An exposed phenylalanine gives this site its character: it sits on a helical face of the target, within reach of an antibody loop that can cover it. The target is the FAD assembly factor SdhE from unclassified Nitrosomonadales, a small protein that helps attach the FAD cofactor to succinate dehydrogenase. The binder is a nanobody, a single antibody domain that makes its contacts mainly through three loops, CDR1 to CDR3. Every structure and every binding effect described here is computed, not measured in an experiment.

Target sequence: MTNIDKEIKHRSRRGLLELDLFLSGFINKGSSMMGVDDKKRLLEFLMIDDMTMLDILQKKTNPLAAHKKIVLKIESFNANALQQSRKR

Starting nanobody sequence, the first baseline: QVKLEESGGGSVQTGGSLRLTCAASGRTISIGNMGWFRQAPGKEREFVSGIILIFGITGYADSVKGRFTISRDNAKNTVDLQMNSLKPEDTAIYYCAADETNRGSLPLANADYWGQGTQVTVSS

The predicted pose of the binder on its target:
């Protein structure tokens, strides 16, 4: 596990239940396939405070342009998780 | 516990439209995810559409993309499925499903709460 992967995992633990549940699947299962540049953008996004992140994910405010791709990846991962046929 | 009631089922001709509604009632448990499954005779129940309520994130089975739209009404505690351009292959019993907020990104197939189902029949 690389240093950036450890930092991503550390910063994904927010303490706000809705964010923790929403992020955990993506961080644990989805982020490993990302290239280094995308991991750096994910880490930058994870440095955003909880309330701002919640507003972005609830579509109350737009993400920064640099974060748009990561937000779409997280959203797509969670949309796909909804439609899986069985719990692992 | 939470009770789910489906409405809006019925019979239409190919190309027609129907709107299904799922109303959640009962305990004041926070519902996290809701959606629709369907089961045709002799087939397994399959995912149709779902929504992550807090974020408004929607998902659709490939077979219904572009024809069906899931939406929520917070004021009425309902989730709707607008079904357009219906085909005979959409004929099935449609079930509403819901889980609690603390379930996270669990597959909706494992939801805690299920409705009794409503019949949708699409004739040629």
């Amino acid at each position: 596990m690389t240093n950036i992967d450890k930092e991503i995992k550390h910063r994904s633990r927010r303490g706000l239940l809705e964010l923790d549940l929403f992020l955990s699947g993506f961080i644990n299962k989805g982020s490993s396939m990302m290239g280094v540049d995308d991991k750096k953008r994910l880490l930058e996004f994870l440095m955003i405070d909880d309330m701002t992140m919640l507003d972005i994910l609830q579509k109350k405010t737009n993400p920064l342009a640099a974060h748009k791709k990561i937000v779409l990846k997280i959203e797509s991962f969670n949309a796909n998780a909804l439609q899986q046929s069985r719990k692992r | 516990q939470v009770k789910l009631e489906e409405s809006g089922g019925g019979s239409v001709q190919t190309g027609g439209s129907l709107r299904l509604t799922c109303a959640a009632s009962g305990r004041t448990i926070s519902i996290g995810n809701m959606g629709w499954f369907r089961q045709a005779p002799g087939k397994e129940r399959e995912f149709v559409s779902g929504i992550i309520l807090i974020f408004g994130i929607t998902g659709y089975a490939d077979s219904v993309k572009g024809r069906f739209t899931i939406s929520r009404d917070n004021a009425k505690n309902t989730v709707d499925l607008q079904m357009n351009s219906l085909k005979p292959e959409d004929t099935a019993i449609y079930y509403c499903a819901a889980d609690e907020t603390n379930r996270g990104s669990l597959p909706l197939a494992n939801a805690d709460y299920w409705g009794q189902g409503t019949q949708v029949t699409v004739s040629s």

Residues are numbered sequentially along each chain as shown. The phenylalanine is the target's F22. Around it lie the target's L54, L57 and Q58 on one side and E75, N78, A79 and L82 on another, with a polar, basic stretch, Q84 to K87, at the edge. In the modelled starting complex, the binder's CDR2 covers the greasy center: F55 reaches F22, L54, L57 and Q58, I57 touches F22, E75 and A79, and I52 rests against N78 and L82. I54 lies against E18 and hydrogen-bonds through its backbone to Q58. The binder's N33 and F47 also touch L82. From CDR3, S105 hydrogen-bonds to N78, P107 meets Q84, and L108 pairs backbone to backbone with L82.

The first candidate carries P107R in CDR3. In the baseline, P107 lies against the target's Q84, near the basic end of the site. The replacement is strongly disfavored by the calculation, and the baseline stands. The model no longer places the complex with confidence, so no new contacts can be read for R107. A likely factor is the positive charge, which arrives close to the target's own R86 and K87.

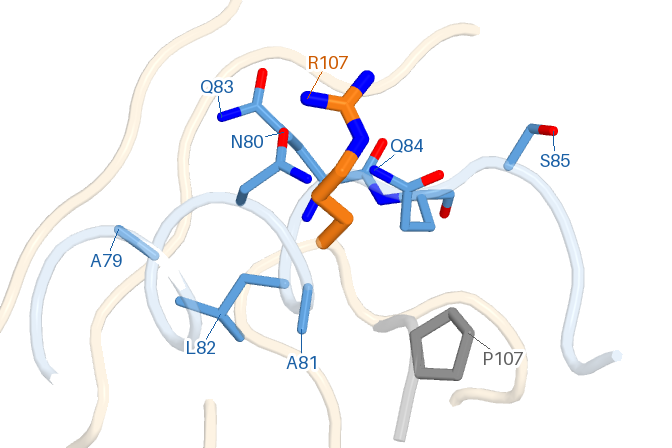
Close-up of P107R, with the old side chain in gray, the new one in orange and target residues A79 to S85 in blue; the variant is laid onto the earlier design's pose. Throughout, dashed lines are the polar contacts of just the one model drawn; the text goes by what most predictions agree on, which may be fewer bonds.

The next candidate is F55L, in CDR2. F55 spans the target's F22, L54, L57 and Q58. Predicted affinity falls, and the baseline is kept. L55 still touches F22 but loses the other three residues, while neighboring I57 exchanges E75 for N78. Leucine is greasy but smaller and not aromatic, which probably leaves part of this surface uncovered.

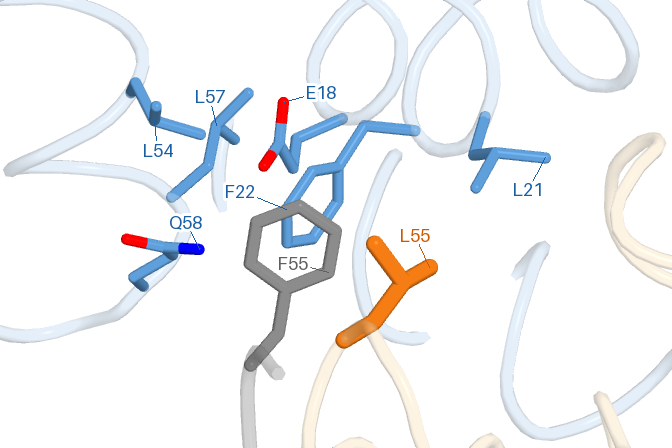
Close-up of F55L, with target residues E18, L21, F22, L54, L57 and Q58.

I51F changes a CDR2 residue that makes only marginal contact with the target's L82. The calculation disfavors this replacement by a wide margin, so the baseline is unchanged. No reliable arrangement of the complex emerges. The larger phenylalanine ring may simply need more room than this position offers.

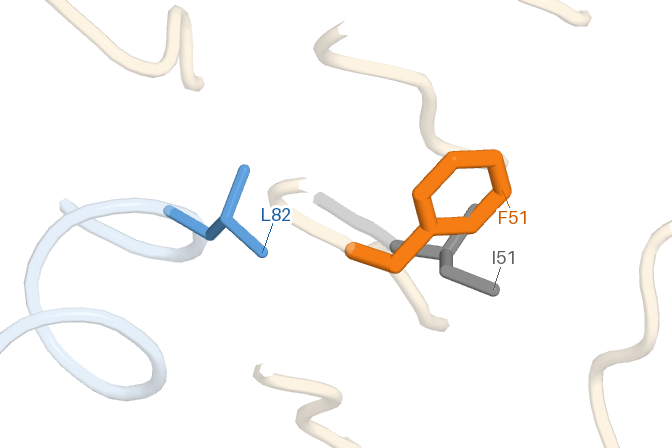
Close-up of I51F beside target residue L82, with the variant laid onto the earlier design's pose.

Position 55 comes up again with F55V, where the baseline phenylalanine covers F22, L54, L57 and Q58. Predicted affinity falls steeply, and the baseline remains in place. V55 keeps F22 and L57 but loses L54 and Q58; I57 picks up N78. Valine is smaller still than leucine, so lost coverage is again the probable reason.

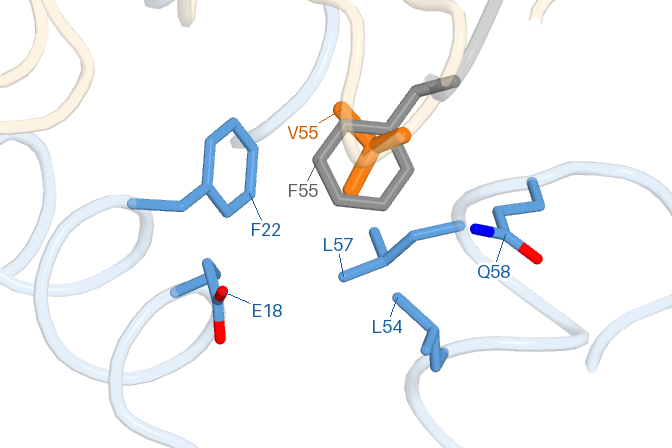
Close-up of F55V, with target residues E18, F22, L54, L57 and Q58.

F55W puts a larger aromatic residue at the same place, against the same four target residues. This candidate is strongly disfavored, and the baseline carries on. The model gives no trustworthy placement, so W55 has no contacts to report. Since tryptophan is both greasy and aromatic, its extra size is the likelier problem.

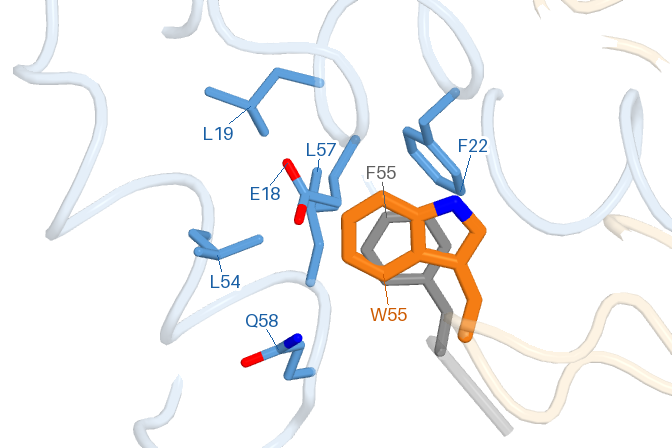
Close-up of F55W, with target residues E18, L19, F22, L54, L57 and Q58.

F55Y keeps the aromatic ring that meets F22, L54, L57 and Q58 and adds a hydroxyl group. The calculation comes out heavily against it, leaving the baseline as it was. Here too the predicted complex loses its confident placement. The added polar group may be poorly suited to a mostly greasy surface, although the model shows no contact that would confirm this.

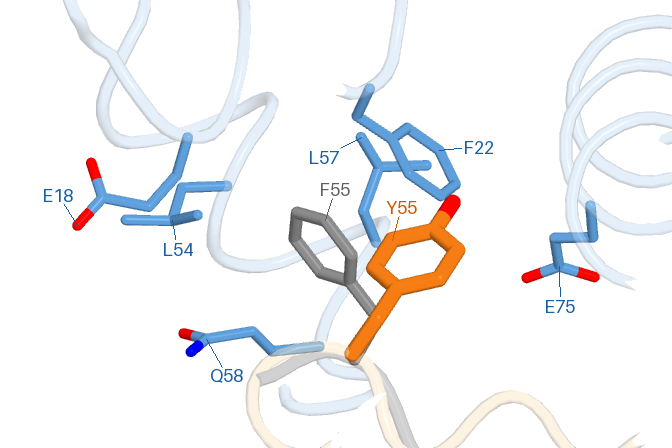
Close-up of F55Y, laid onto the earlier design's pose, with target residues E18, F22, L54, L57, Q58 and E75.

G50S is a replacement at the start of CDR2, where the baseline glycine comes just close enough to graze the target's L82. Predicted affinity drops by a large amount, and the baseline is retained. The binding arrangement becomes uncertain, and no contacts for S50 can be trusted. Glycine has no side chain, so even a small addition may be unwelcome here.

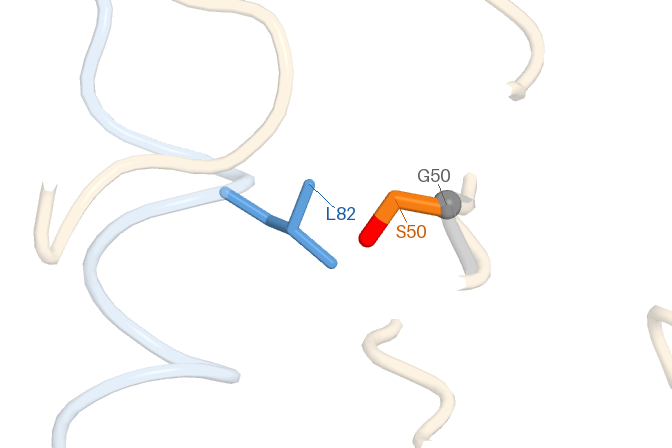
Close-up of G50S beside target residue L82, with the variant laid onto the earlier design's pose.

P107L returns to the CDR3 proline that rests on the target's Q84. The replacement is disfavored, and the baseline is not replaced. L107 still touches Q84, and its neighbor L106 gains L21 and N78. Against that, F55 loses L54, and the backbone pairing between L108 and L82 disappears. Leucine carries no charge, so charge cannot be the whole story at this position; the loss of the proline itself may disturb the loop.

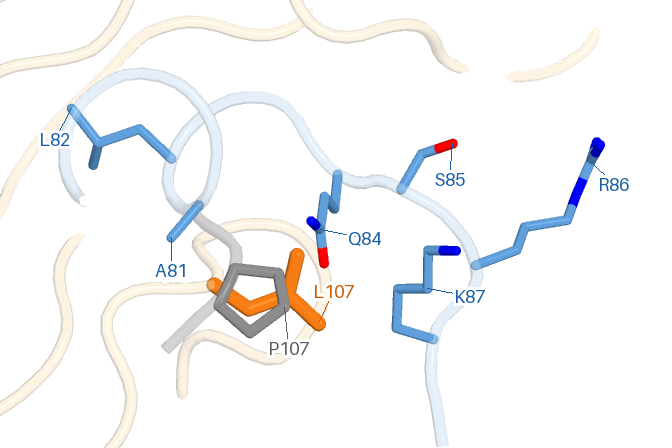
Close-up of P107L, with target residues A81, L82, Q84, S85, R86 and K87.

I52L exchanges one greasy CDR2 side chain for another of the same size. In the baseline, I52 touches the target's N78 and L82. Predicted affinity falls, so the baseline holds. L52 keeps N78 but gives up L82, and F55 gains a contact with E18. With size and polarity matched, the difference probably lies in the side chain's shape.

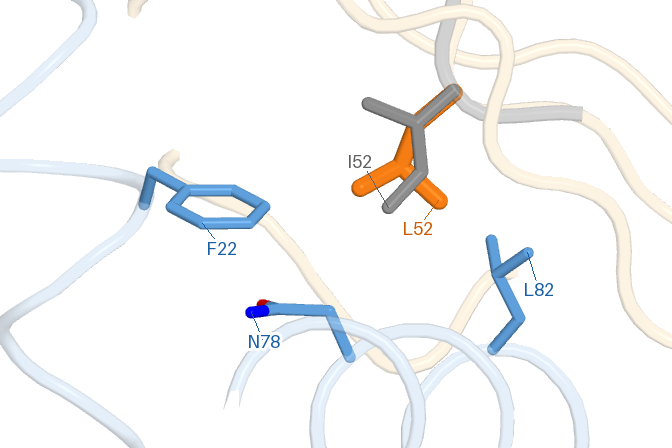
Close-up of I52L, with target residues F22, N78 and L82.

G50R places a long, charged side chain where the baseline glycine only grazes L82. The calculation rejects it by a large margin, and the baseline goes forward unaltered. The complex has no dependable predicted placement. Arginine's bulk is a plausible cause, in line with the unfavorable result for the much smaller serine.

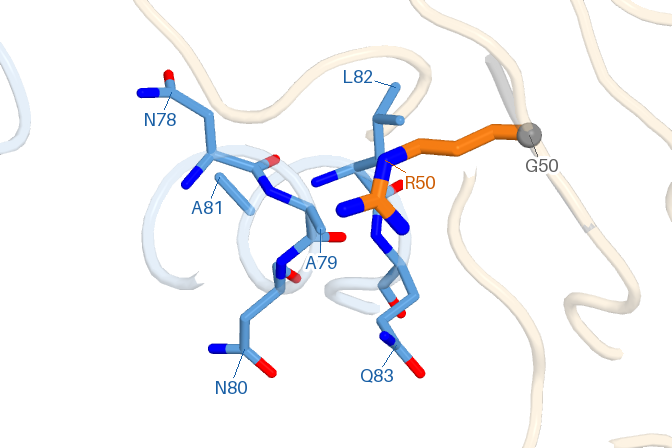
Close-up of G50R, laid onto the earlier design's pose, with target residues N78 to Q83.

D99L lies in CDR3, and D99 makes no steady contact with the target. The replacement is favored by the calculation, and D99L becomes part of the new baseline. L99 makes no steady contact either. The changes appear elsewhere: P107 gains the target's S85, and the side chain of N110 hydrogen-bonds to the backbone of K87. An indirect effect on the loop is possible, but the contacts do not show how position 99 would produce it.

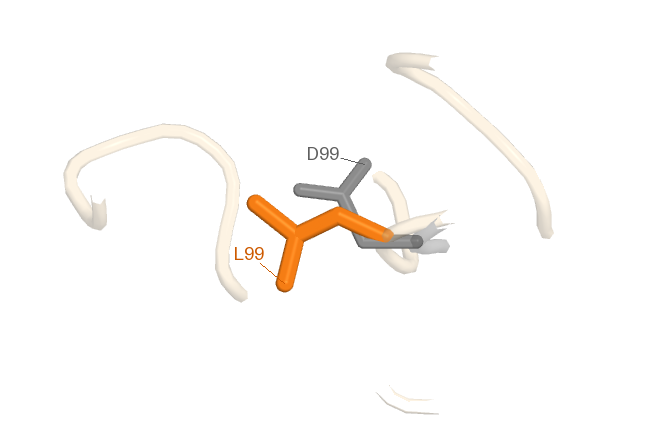
Close-up of D99L, with no target residue close enough to be drawn.

A109E is made on that baseline, in which A109 lies against the target's R86. Predicted affinity falls, and the D99L baseline is kept. E109 reaches S85 instead, with a hydrogen bond, but P107 loses K87, and N110 loses both R86 and its hydrogen bond to the K87 backbone. An acidic residue might be expected to suit this basic edge, yet the new bond apparently does not repay what its neighbors lose.

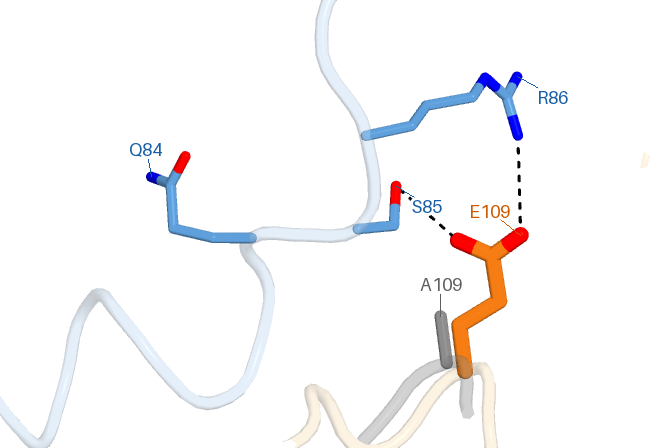
Close-up of A109E, with target residues Q84, S85 and R86.

F55W appears again, now alongside D99L. F55 still covers F22, L54, L57 and Q58. The outcome is again strongly unfavorable, and the baseline does not change. No confident arrangement is recovered, so the change at position 99 does not make tryptophan acceptable. Excess size remains the simplest explanation.

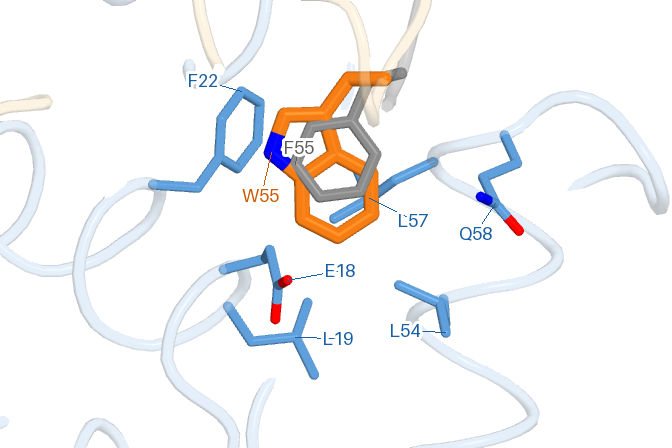
Close-up of F55W on the later baseline, laid onto the earlier design's pose, with target residues E18, L19, F22, L54, L57 and Q58.

F55N swaps the same phenylalanine, with its contacts to F22, L54, L57 and Q58, for a small polar residue. Predicted affinity falls sharply; the baseline persists. The model cannot settle on a placement for the complex. Asparagine offers neither the size nor the greasy surface that suits F22 and the two leucines, which probably accounts for the result.

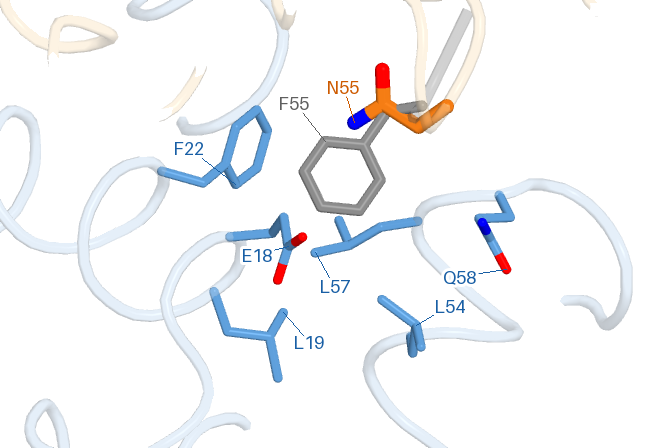
Close-up of F55N, laid onto the earlier design's pose, with target residues E18, L19, F22, L54, L57 and Q58.

I57V trims a CDR2 side chain that touches the target's F22, E75 and A79. The calculation favors this replacement, which joins D99L in the baseline. V57 keeps all three contacts and adds N78, while the backbone of F55 gains a hydrogen bond to K59. A slightly smaller greasy side chain may fit more closely here.

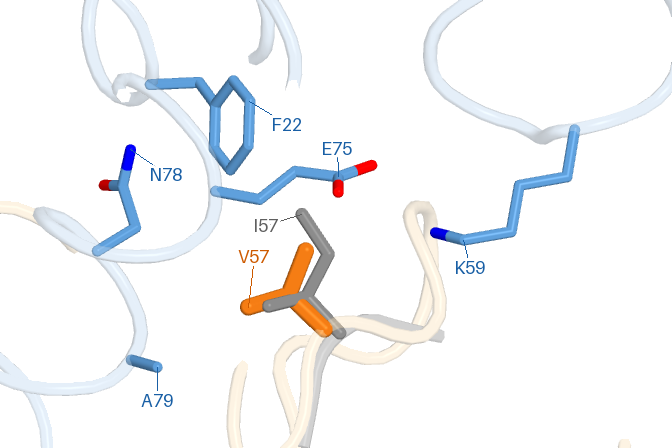
Close-up of I57V, with target residues F22, K59, E75, N78 and A79.

G104P affects a CDR3 glycine that only skims the target's L21. Predicted affinity falls, and the baseline with D99L/I57V is retained. P104 makes a fuller contact with L21, but I54 loses its side-chain contact with Q58, T101 loses E18, and P107 loses S85. Proline is more rigid than glycine, so the loop may be less able to hold its other contacts.

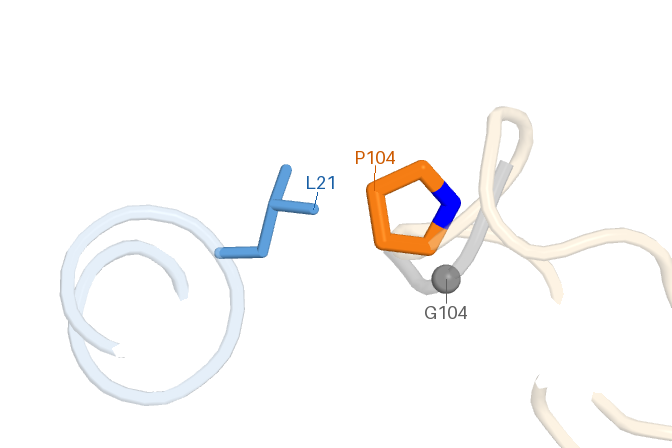
Close-up of G104P beside target residue L21.

V57Y replaces the valine that now touches F22, E75, N78 and A79. The calculation disfavors it strongly, and the baseline is left as it is. The complex loses its confident placement, so Y57 has no contacts to describe. Tyrosine is much larger than valine and adds a polar group; either could be the obstacle where a compact greasy residue sits well.

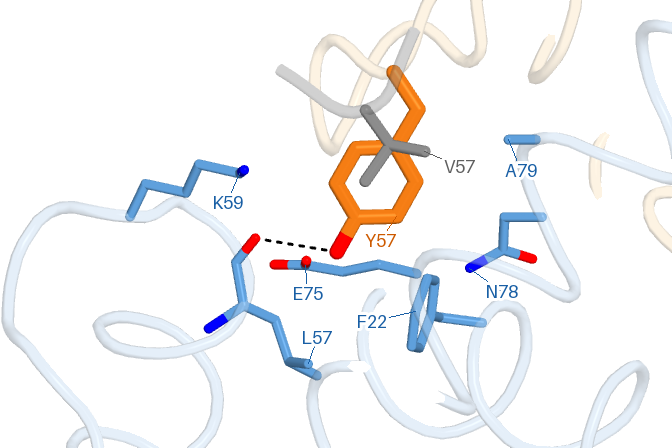
Close-up of V57Y, with target residues F22, L57, K59, E75, N78 and A79.

The best design overall is therefore the starting nanobody with D99L/I57V. Its predicted affinity is far above that of the start, and its interface is modelled with confidence.

Best design sequence: QVKLEESGGGSVQTGGSLRLTCAASGRTISIGNMGWFRQAPGKEREFVSGIILIFGVTGYADSVKGRFTISRDNAKNTVDLQMNSLKPEDTAIYYCAALETNRGSLPLANADYWGQGTQVTVSS

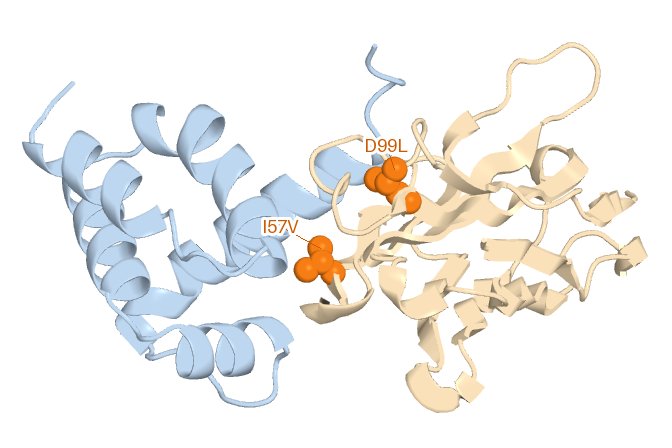
The whole final complex, with the target in pale blue, the binder in pale orange and the side chains that differ from the start as orange spheres.

For this target, the predictions favor a greasy CDR2 centered on F22. Position 55 carries much of that contact and calls for phenylalanine: leucine and valine cover less, while tryptophan, tyrosine and asparagine all cost the model its confident placement. Position 57 favors a compact, branched, greasy side chain, with valine ahead of isoleucine and tyrosine strongly disfavored. At position 52, isoleucine is preferred to leucine and touches F22, N78 and L82 in the final model.

Close to L82, the predictions favor leaving G50 without a side chain and avoiding phenylalanine at position 51. In CDR3, P107 is preferred to both arginine and leucine, and G104 to proline. A small alanine at 109 is preferred to glutamate, leaving N110 free to reach R86 and K87. Leucine at 99 is favored over aspartate, though the reason remains unclear because neither residue touches the target steadily. N33, F47 and L108 also meet L82, but no replacement was tried at those positions, so their side-chain requirements remain open.